Fitting a nanobody to a bacterial adenylate cyclase

The target, a class IV adenylate cyclase from Bacteroidota: MQEIEVKILEIDRDEIEKKLLALGAEKYFEGEMRAVYYDAADGHIHQQGDALRLRKEGSKTVLTYKRAISRQGAKIMEECETEVASMENMQQILSLLGFKPLKETRKFRTSYLLEGCSVVIDEYTGALAHIPPFIEVEATELGRMQAVVKRLGYTPEACKSWSTYELVQHYQKN

The starting binder, a nanobody of 112 residues: EVQLVESGGGLVQAGGSLRLSCVASGITVEDSLIAWYRQPPGNERDWVATIVRDYKFYADSVKGRFTVSRDNAKNTLYLQMNSLEPEDTATYYCWDYFSTIWGQGTLVTVSS

Structure prediction before any mutation:
Amino acid sequence: MQEIEVKILEIDRDEIEKKLLALGAEKYFEGEMRAVYYDAADGHIHQQGDALRLRKEGSKTVLTYKRAISRQGAKIMEECETEVASMENMQQILSLLGFKPLKETRKFRTSYLLEGCSVVIDEYTGALAHIPPFIEVEATELGRMQAVVKRLGYTPEACKSWSTYELVQHYQKN
Amino acid sequence: EVQLVESGGGLVQAGGSLRLSCVASGITVEDSLIAWYRQPPGNERDWVATIVRDYKFYADSVKGRFTVSRDNAKNTLYLQMNSLEPEDTATYYCWDYFSTIWGQGTLVTVSS
Repeated sequence: MQEIEVKILEIDRDEIEKKLLALGAEKYFEGEMRAVYYDAADGHIHQQGDALRLRKEGSKTVLTYKRAISRQGAKIMEECETEVASMENMQQILSLLGFKPLKETRKFRTSYLLEGCSVVIDEYTGALAHIPPFIEVEATELGRMQAVVKRLGYTPEACKSWSTYELVQHYQKN
Repeated sequence: EVQLVESGGGLVQAGGSLRLSCVASGITVEDSLIAWYRQPPGNERDWVATIVRDYKFYADSVKGRFTVSRDNAKNTLYLQMNSLEPEDTATYYCWDYFSTIWGQGTLVTVSS
């Protein structure tokens, strides 16, 4: 399934939550996420712009492969994912298959559904805690995503079609 | 080729101090996001400290005892560990966010 997303940086958590609720958004997740990203020894997943991720999302553990499709106007990804019963066992399986952990991220996420889009508030913790809170608007259709961004009070200039790498790079310099 | 080489580990009694070094090559520590992690025996790696430009962040378990610093001329990061506790026993790694490279690690053993 294709997923289209943009990031909007340096938001005020309380302000954006009030606006989401006033617009009739429904919260569907709130909790800590711990993700470990994997690659083969030759790094080919990252080199292709793809991601292999094992993530604990509250009580769930989810294995995800993201395939990069396009960056024109928004970040477009194809995702394949499934729940796994044991994070520890899945990590061992990945290791036995020759995959190595590249990085770990930790964040607190609050997720809302608004007019068919996912609007999430992300707050990194741990190694990336210097990054200010931001939102992601995720949709399967570009026009729907753009409509929700406008209803949240943002212009296209506020939207970044950045990977996490580009986000971190931005705050390395600023 | 990016390389990170940790050193300075060893055996120390509780209450003691050690200074770890992470020497980088292939990258400039000033322009990088390099973090210290540790892996206690039989456990997962845990984040310890990050330095980004002039900002320093620490895990709650080490705040007030550990200090991260950088020497740009030597292209080296340091982790000063004071008031060491047996729970600080671990292999300590530095890790560069942008290259995703881990160092090989340096073992710290804190005896009671």

The site on the target combines strand residues Arg34 and Leu102 to Glu104, a loop from Gly126 to His130, and a helix bearing Tyr165, Val168, Gln169 and Gln172, with Asn174 at the chain's end. Numbering runs sequentially along each chain, with no antibody scheme. Every structure and outcome here comes from comparing computed models, and none is measured. Each mutant carries one substitution and is compared with the baseline, the best design so far.

What does leucine do in place of the binder's Arg53? This CDR2 arginine lies against the target's Gln172 and Asn174 and hydrogen bonds to the backbone of Tyr171 and Asn174. Predicted binding is far weaker, and the starting design remains the baseline. The mutant has no reliable docked position, so its contacts are unknown. A branched, greasy side chain may be a poor match for this polar end of the helix.

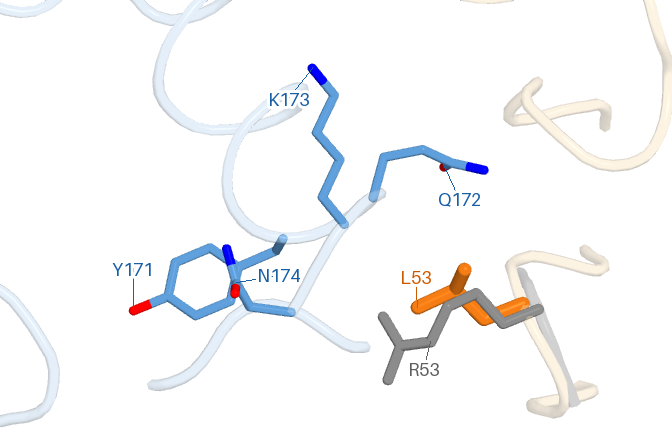
Leucine (orange) in place of Arg53 (gray), laid onto the earlier design's pose, with target residues Tyr171 to Asn174 in blue. Each close-up shows one of several predicted models, with close polar atoms joined by dashes; some don't hold up in repeat predictions, and the text doesn't count them.

How about arginine in place of Tyr55? This CDR2 tyrosine has no consistent contact with the target. Predicted binding is improved, and Arg55 joins the baseline. The new arginine only grazes the target's His130, while the binder's Arg53 loses its hydrogen bonds to the target backbone. These contacts do not explain the gain.

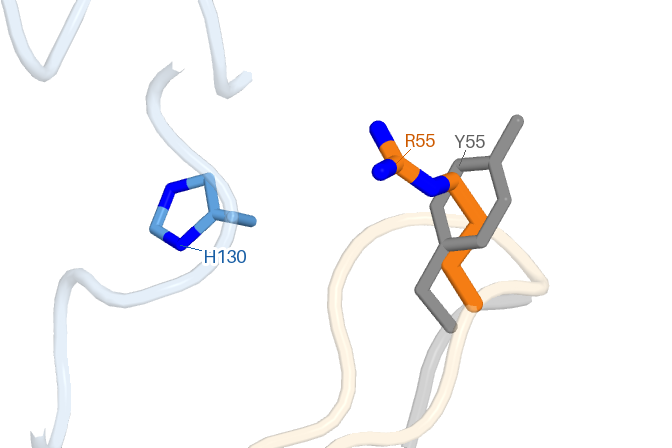
Arginine in place of Tyr55, with the target's His130.

What happens with glycine in place of Arg53, which now only brushes the target's Gln172? Predicted binding is essentially unchanged, so arginine stays. Glycine makes no lasting contact, and the binder's Tyr97 picks up a hydrogen bond to the target's Lys103. The side chain at 53 seems dispensable here. Either leucine brought a problem of its own, or the arrival of Arg55 has made position 53 less important.

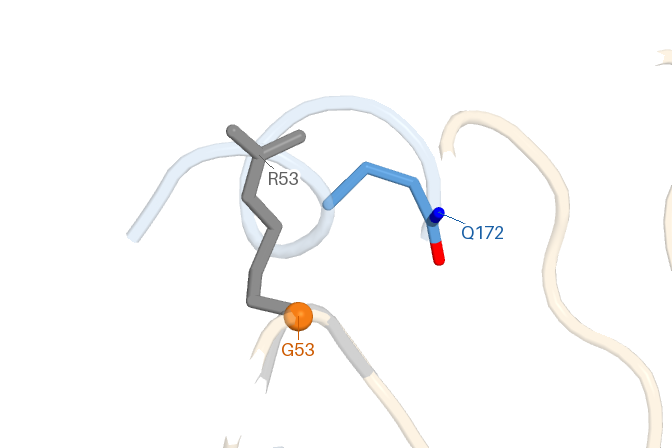
Glycine in place of Arg53, with the target's Gln172.

What about tyrosine in place of Thr100, a CDR3 residue resting on the target's Leu102? The substitution is computed to be about neutral and is not kept. The ring reaches the target's His46 and Lys103 as well as Leu102. Elsewhere, the binder's Tyr37 meets Ala127 and its Tyr97 bonds to Lys103, but its Trp95 loses a hydrogen bond to the Leu102 backbone. The gains and the loss may cancel.

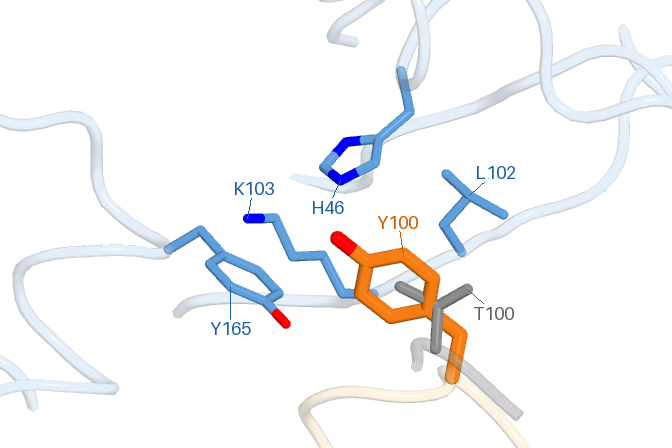
Tyrosine in place of Thr100, with the target's His46, Leu102, Lys103 and Tyr165.

Does threonine in place of Ser32 make a difference? This CDR1 serine hydrogen bonds through its backbone to the target's Gln172. Predicted binding stays about the same, and serine remains. Threonine only skims Gln172, which suggests that the lost bond contributes little.

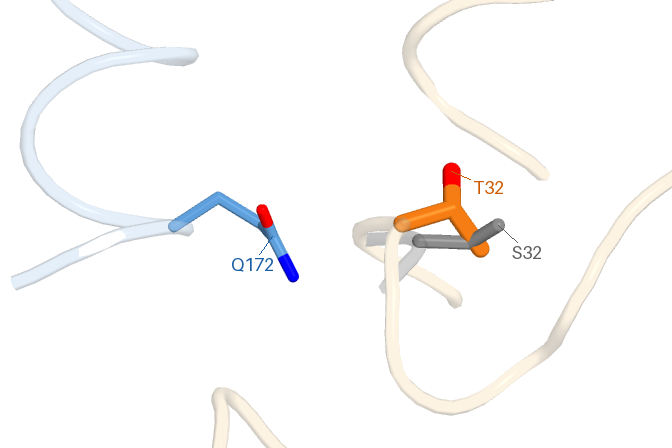
Threonine in place of Ser32, with the target's Gln172.

What comes of isoleucine in place of Phe57, whose ring sits in CDR2 against the target's His130? Predicted binding is stronger, and Ile57 is carried forward. Isoleucine settles on the neighboring Ala129, and the binder's Arg55 now hydrogen bonds to the His130 backbone. The binder's Asp31 gains a backbone hydrogen bond to Gln172, and Arg53 leans on that same glutamine. Removing the bulky ring plausibly lets the binder seat better against the target loop.

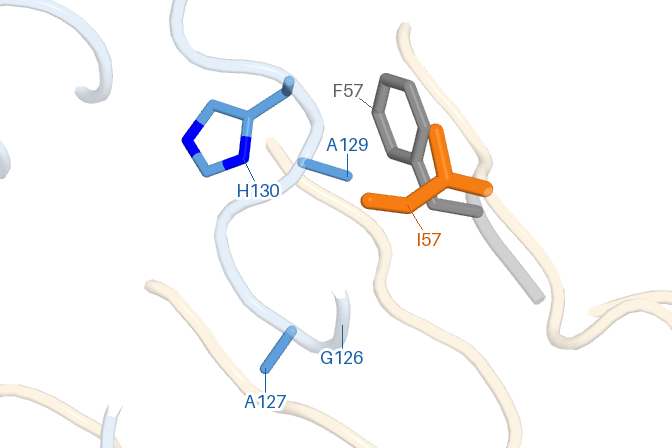
Isoleucine in place of Phe57, with the target's Gly126, Ala127, Ala129 and His130.

And glutamate in place of Asp31, the CDR1 residue whose backbone now bonds to the target's Gln172? There is no real change in predicted binding, so the baseline keeps aspartate. Glutamate makes the same bond, as one might expect when the contact uses the main chain and the charge is preserved.

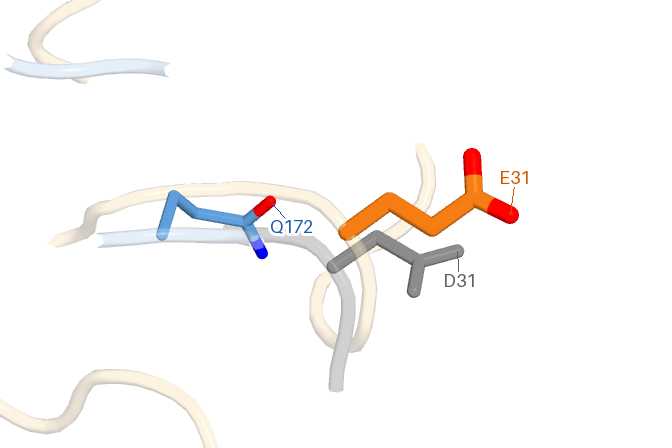
Glutamate in place of Asp31, with the target's Gln172.

How does asparagine fare in place of Ser32, which at this stage is only lightly in touch with the target's Gln172? Predicted binding is again about level, and the substitution is dropped. Asparagine restores a backbone hydrogen bond to Gln172. Since neither losing nor regaining that bond has mattered much, position 32 looks tolerant of small polar residues.

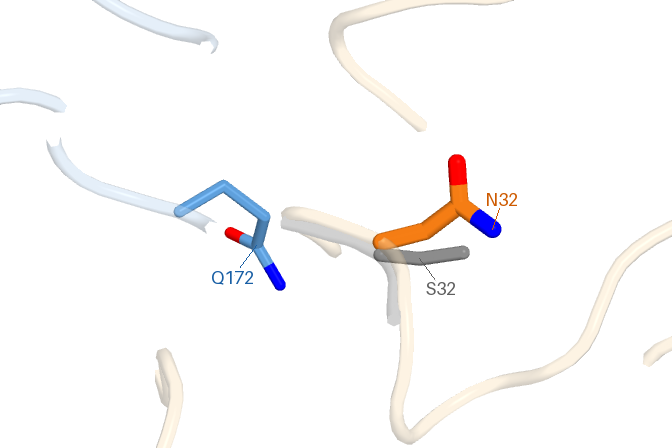
Asparagine in place of Ser32, with the target's Gln172.

What is the effect of phenylalanine in place of Tyr97? This CDR3 tyrosine nestles against the target's Lys103, Leu128 and Val168, where strand, loop and helix meet. The substitution is computed to be unfavorable, and tyrosine stays. Phenylalanine keeps Leu128 and Val168 and adds Tyr165, but loses Lys103. The two residues differ only by a hydroxyl, which may help position the ring or suit the partly polar surroundings.

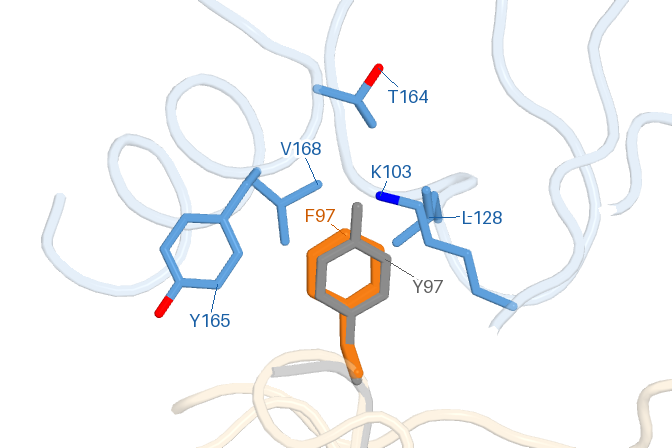
Phenylalanine in place of Tyr97, with the target's Lys103, Leu128, Thr164, Tyr165 and Val168.

What follows from glutamine in place of Ile57, which rests on the target's Ala129? Predicted binding holds roughly steady, leaving isoleucine in the baseline. Glutamine touches both Ala129 and His130, and the binder's Arg55 trades its bond to the His130 backbone for bonds to the backbone of Tyr171 and Asn174. A polar residue serves about as well as a hydrophobic one, so the earlier gain here probably owes more to losing the ring than to isoleucine's greasiness.

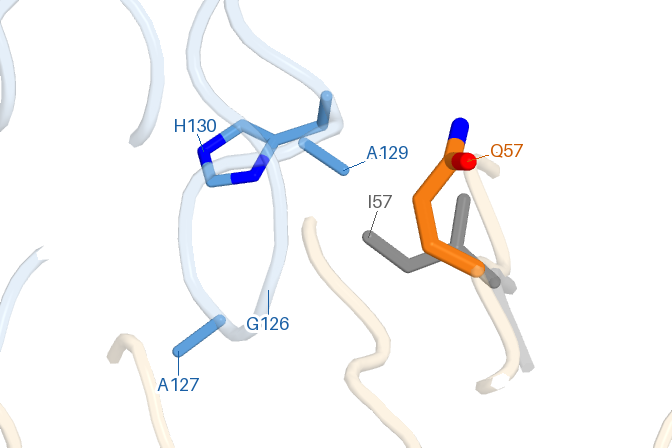
Glutamine in place of Ile57, with the target's Gly126, Ala127, Ala129 and His130.

What does tryptophan do in place of Ala35, a CDR1 residue that just reaches the target's Ala127? Predicted binding is sharply reduced, and alanine is retained. Tryptophan presses on Ala127 and Leu128, and the binder's Trp95 gains packing against Leu102. However, the binder's Thr50 loses its hydrogen bond to the Ala127 backbone, its Leu33 leaves His130, and its Ile57 slides from Ala129 to His130. The large ring appears to wedge the target loop out of its close fit.

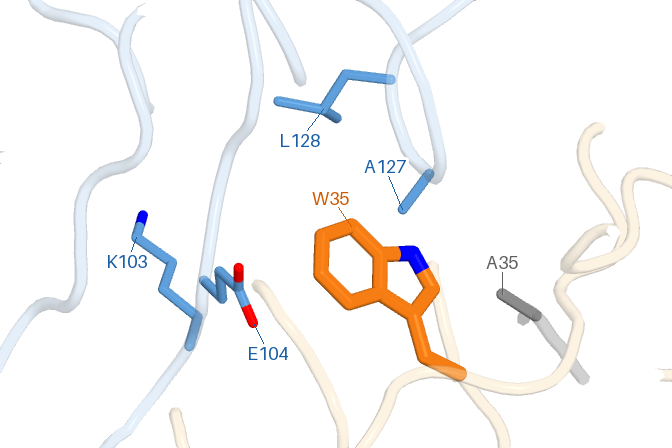
Tryptophan in place of Ala35, with the target's Lys103, Glu104, Ala127 and Leu128.

How about serine in place of Thr100, still lying against the target's Leu102? This substitution is computed to be favorable, and Ser100 enters the baseline. Serine keeps the Leu102 contact and adds a hydrogen bond to the target's Lys103, as does the backbone of the binder's Tyr97. Without threonine's methyl group, the hydroxyl may be freer to meet the lysine. Tyrosine also reached Lys103, but without bonding to it and with no predicted benefit.

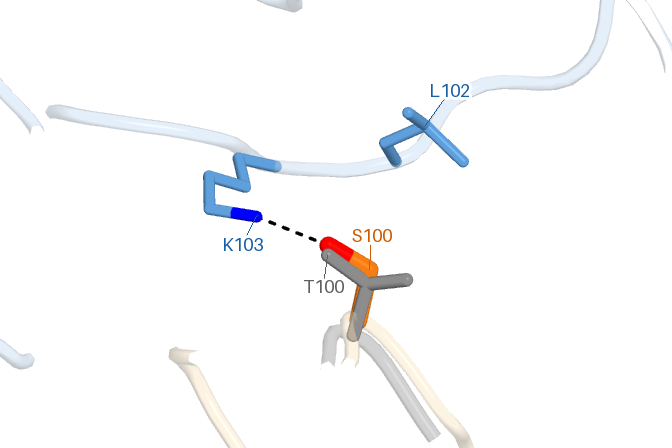
Serine in place of Thr100, with the target's Leu102 and Lys103.

What happens with glutamine in place of Tyr97? The tyrosine now bonds to the target's Lys103 through its backbone while packing against Lys103, Leu128 and Val168. Predicted binding is much weaker, so the baseline stands. The model finds no convincing placement for this mutant. Glutamine offers polarity but no broad ring, and likely cannot cover the hydrophobic surface of Leu128 and Val168.

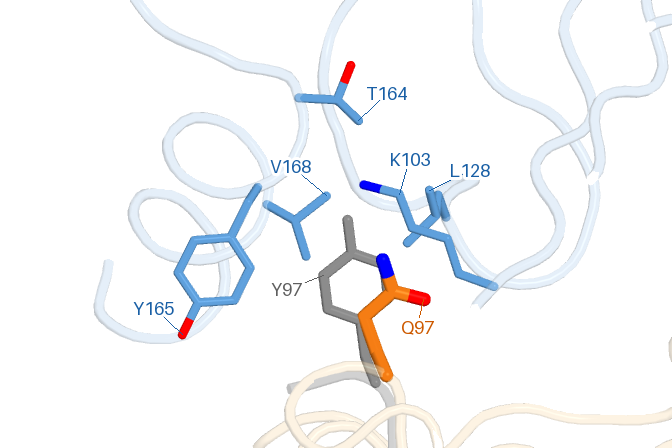
Glutamine in place of Tyr97, with the target's Lys103, Leu128, Thr164, Tyr165 and Val168.

What does glycine in place of Arg53 do in the current baseline? Here the arginine lies along the target's Gln172, Lys173 and Asn174 and hydrogen bonds to the backbone of the latter two. Predicted binding is practically unchanged, and arginine stays. Glycine keeps only a faint touch on Gln172. The arginine's contacts look substantial but seem to add little, perhaps because the end of a chain is often mobile and exposed to water.

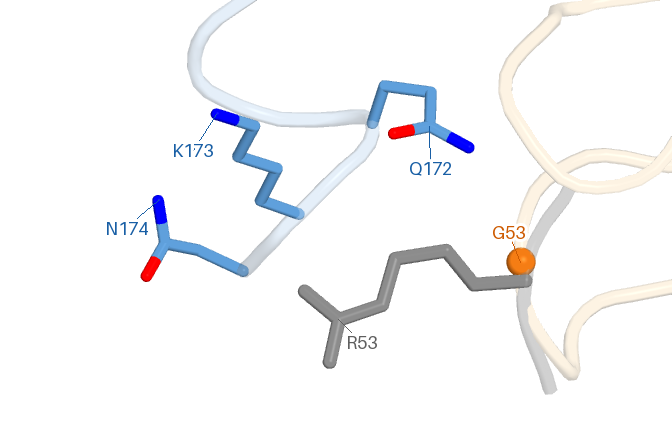
Glycine in place of Arg53, with the target's Gln172, Lys173 and Asn174.

And phenylalanine in place of Tyr97, now that Ser100 is present and the tyrosine both bonds to the target's Lys103 and packs with it, Leu128 and Val168? Predicted binding is reduced, and tyrosine is kept. Phenylalanine preserves all those contacts and adds Tyr165, so the contacts do not account for the drop. Losing Lys103 cannot be the whole explanation for the earlier result, and the hydroxyl seems to matter in some subtler way.

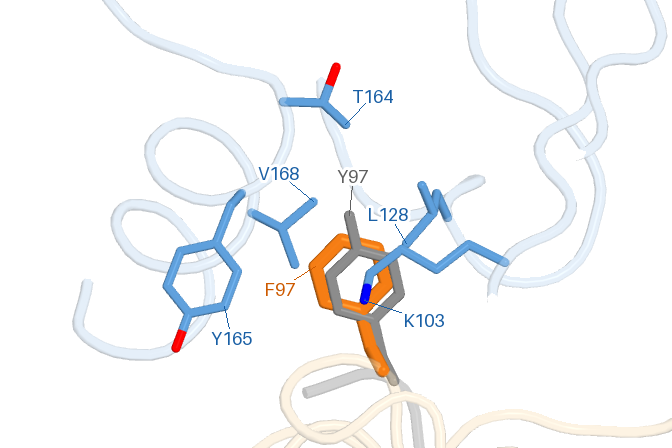
Phenylalanine in place of Tyr97, with the target's Lys103, Leu128, Thr164, Tyr165 and Val168.

The best design overall carries Arg55, Ile57 and Ser100. Its interface is modelled with confidence, and its predicted binding is far stronger than that of the starting nanobody.

Its sequence: EVQLVESGGGLVQAGGSLRLSCVASGITVEDSLIAWYRQPPGNERDWVATIVRDRKIYADSVKGRFTVSRDNAKNTLYLQMNSLEPEDTATYYCWDYFSSIWGQGTLVTVSS

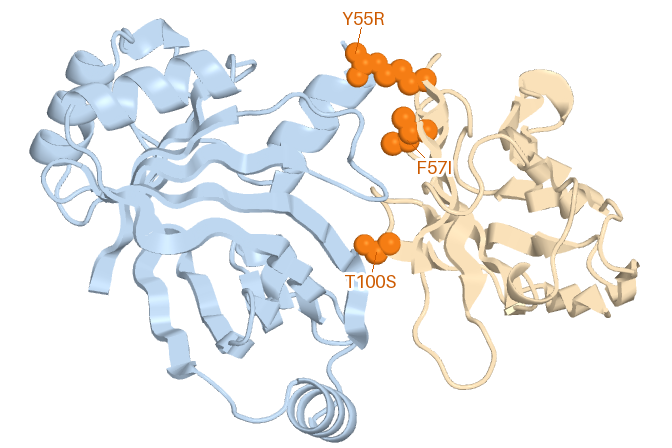
The whole final complex, with the target in pale blue, the binder in pale orange and the side chains that differ from the start as orange spheres.

For this target, the predictions favor a CDR3 anchored by tyrosine at binder position 97, against the target's Lys103, Leu128 and Val168, with both ring and hydroxyl intact. Nearby, they favor a small serine at 100 that can hydrogen bond to Lys103. Along the target loop from Gly126 to His130, they prefer a small residue at binder position 35, arginine over tyrosine at 55, and a medium, nonaromatic side chain such as isoleucine or glutamine at 57.

Other binder residues support the modelled interface but were never varied: Phe98 on the helix, Trp95 on the strand, Leu33, Trp47, Thr50 and Val52 along the loop, and Glu44 in a salt bridge with the target's Arg34, though close to the like-charged Glu88. Binder positions 31 and 32 accept the modest polar substitutions tried, and 53 accepts glycine once Arg55 is present. The predictions argue most strongly against tryptophan's bulk at 35, giving up the ring at 97 and, at least in the starting design, leucine at 53.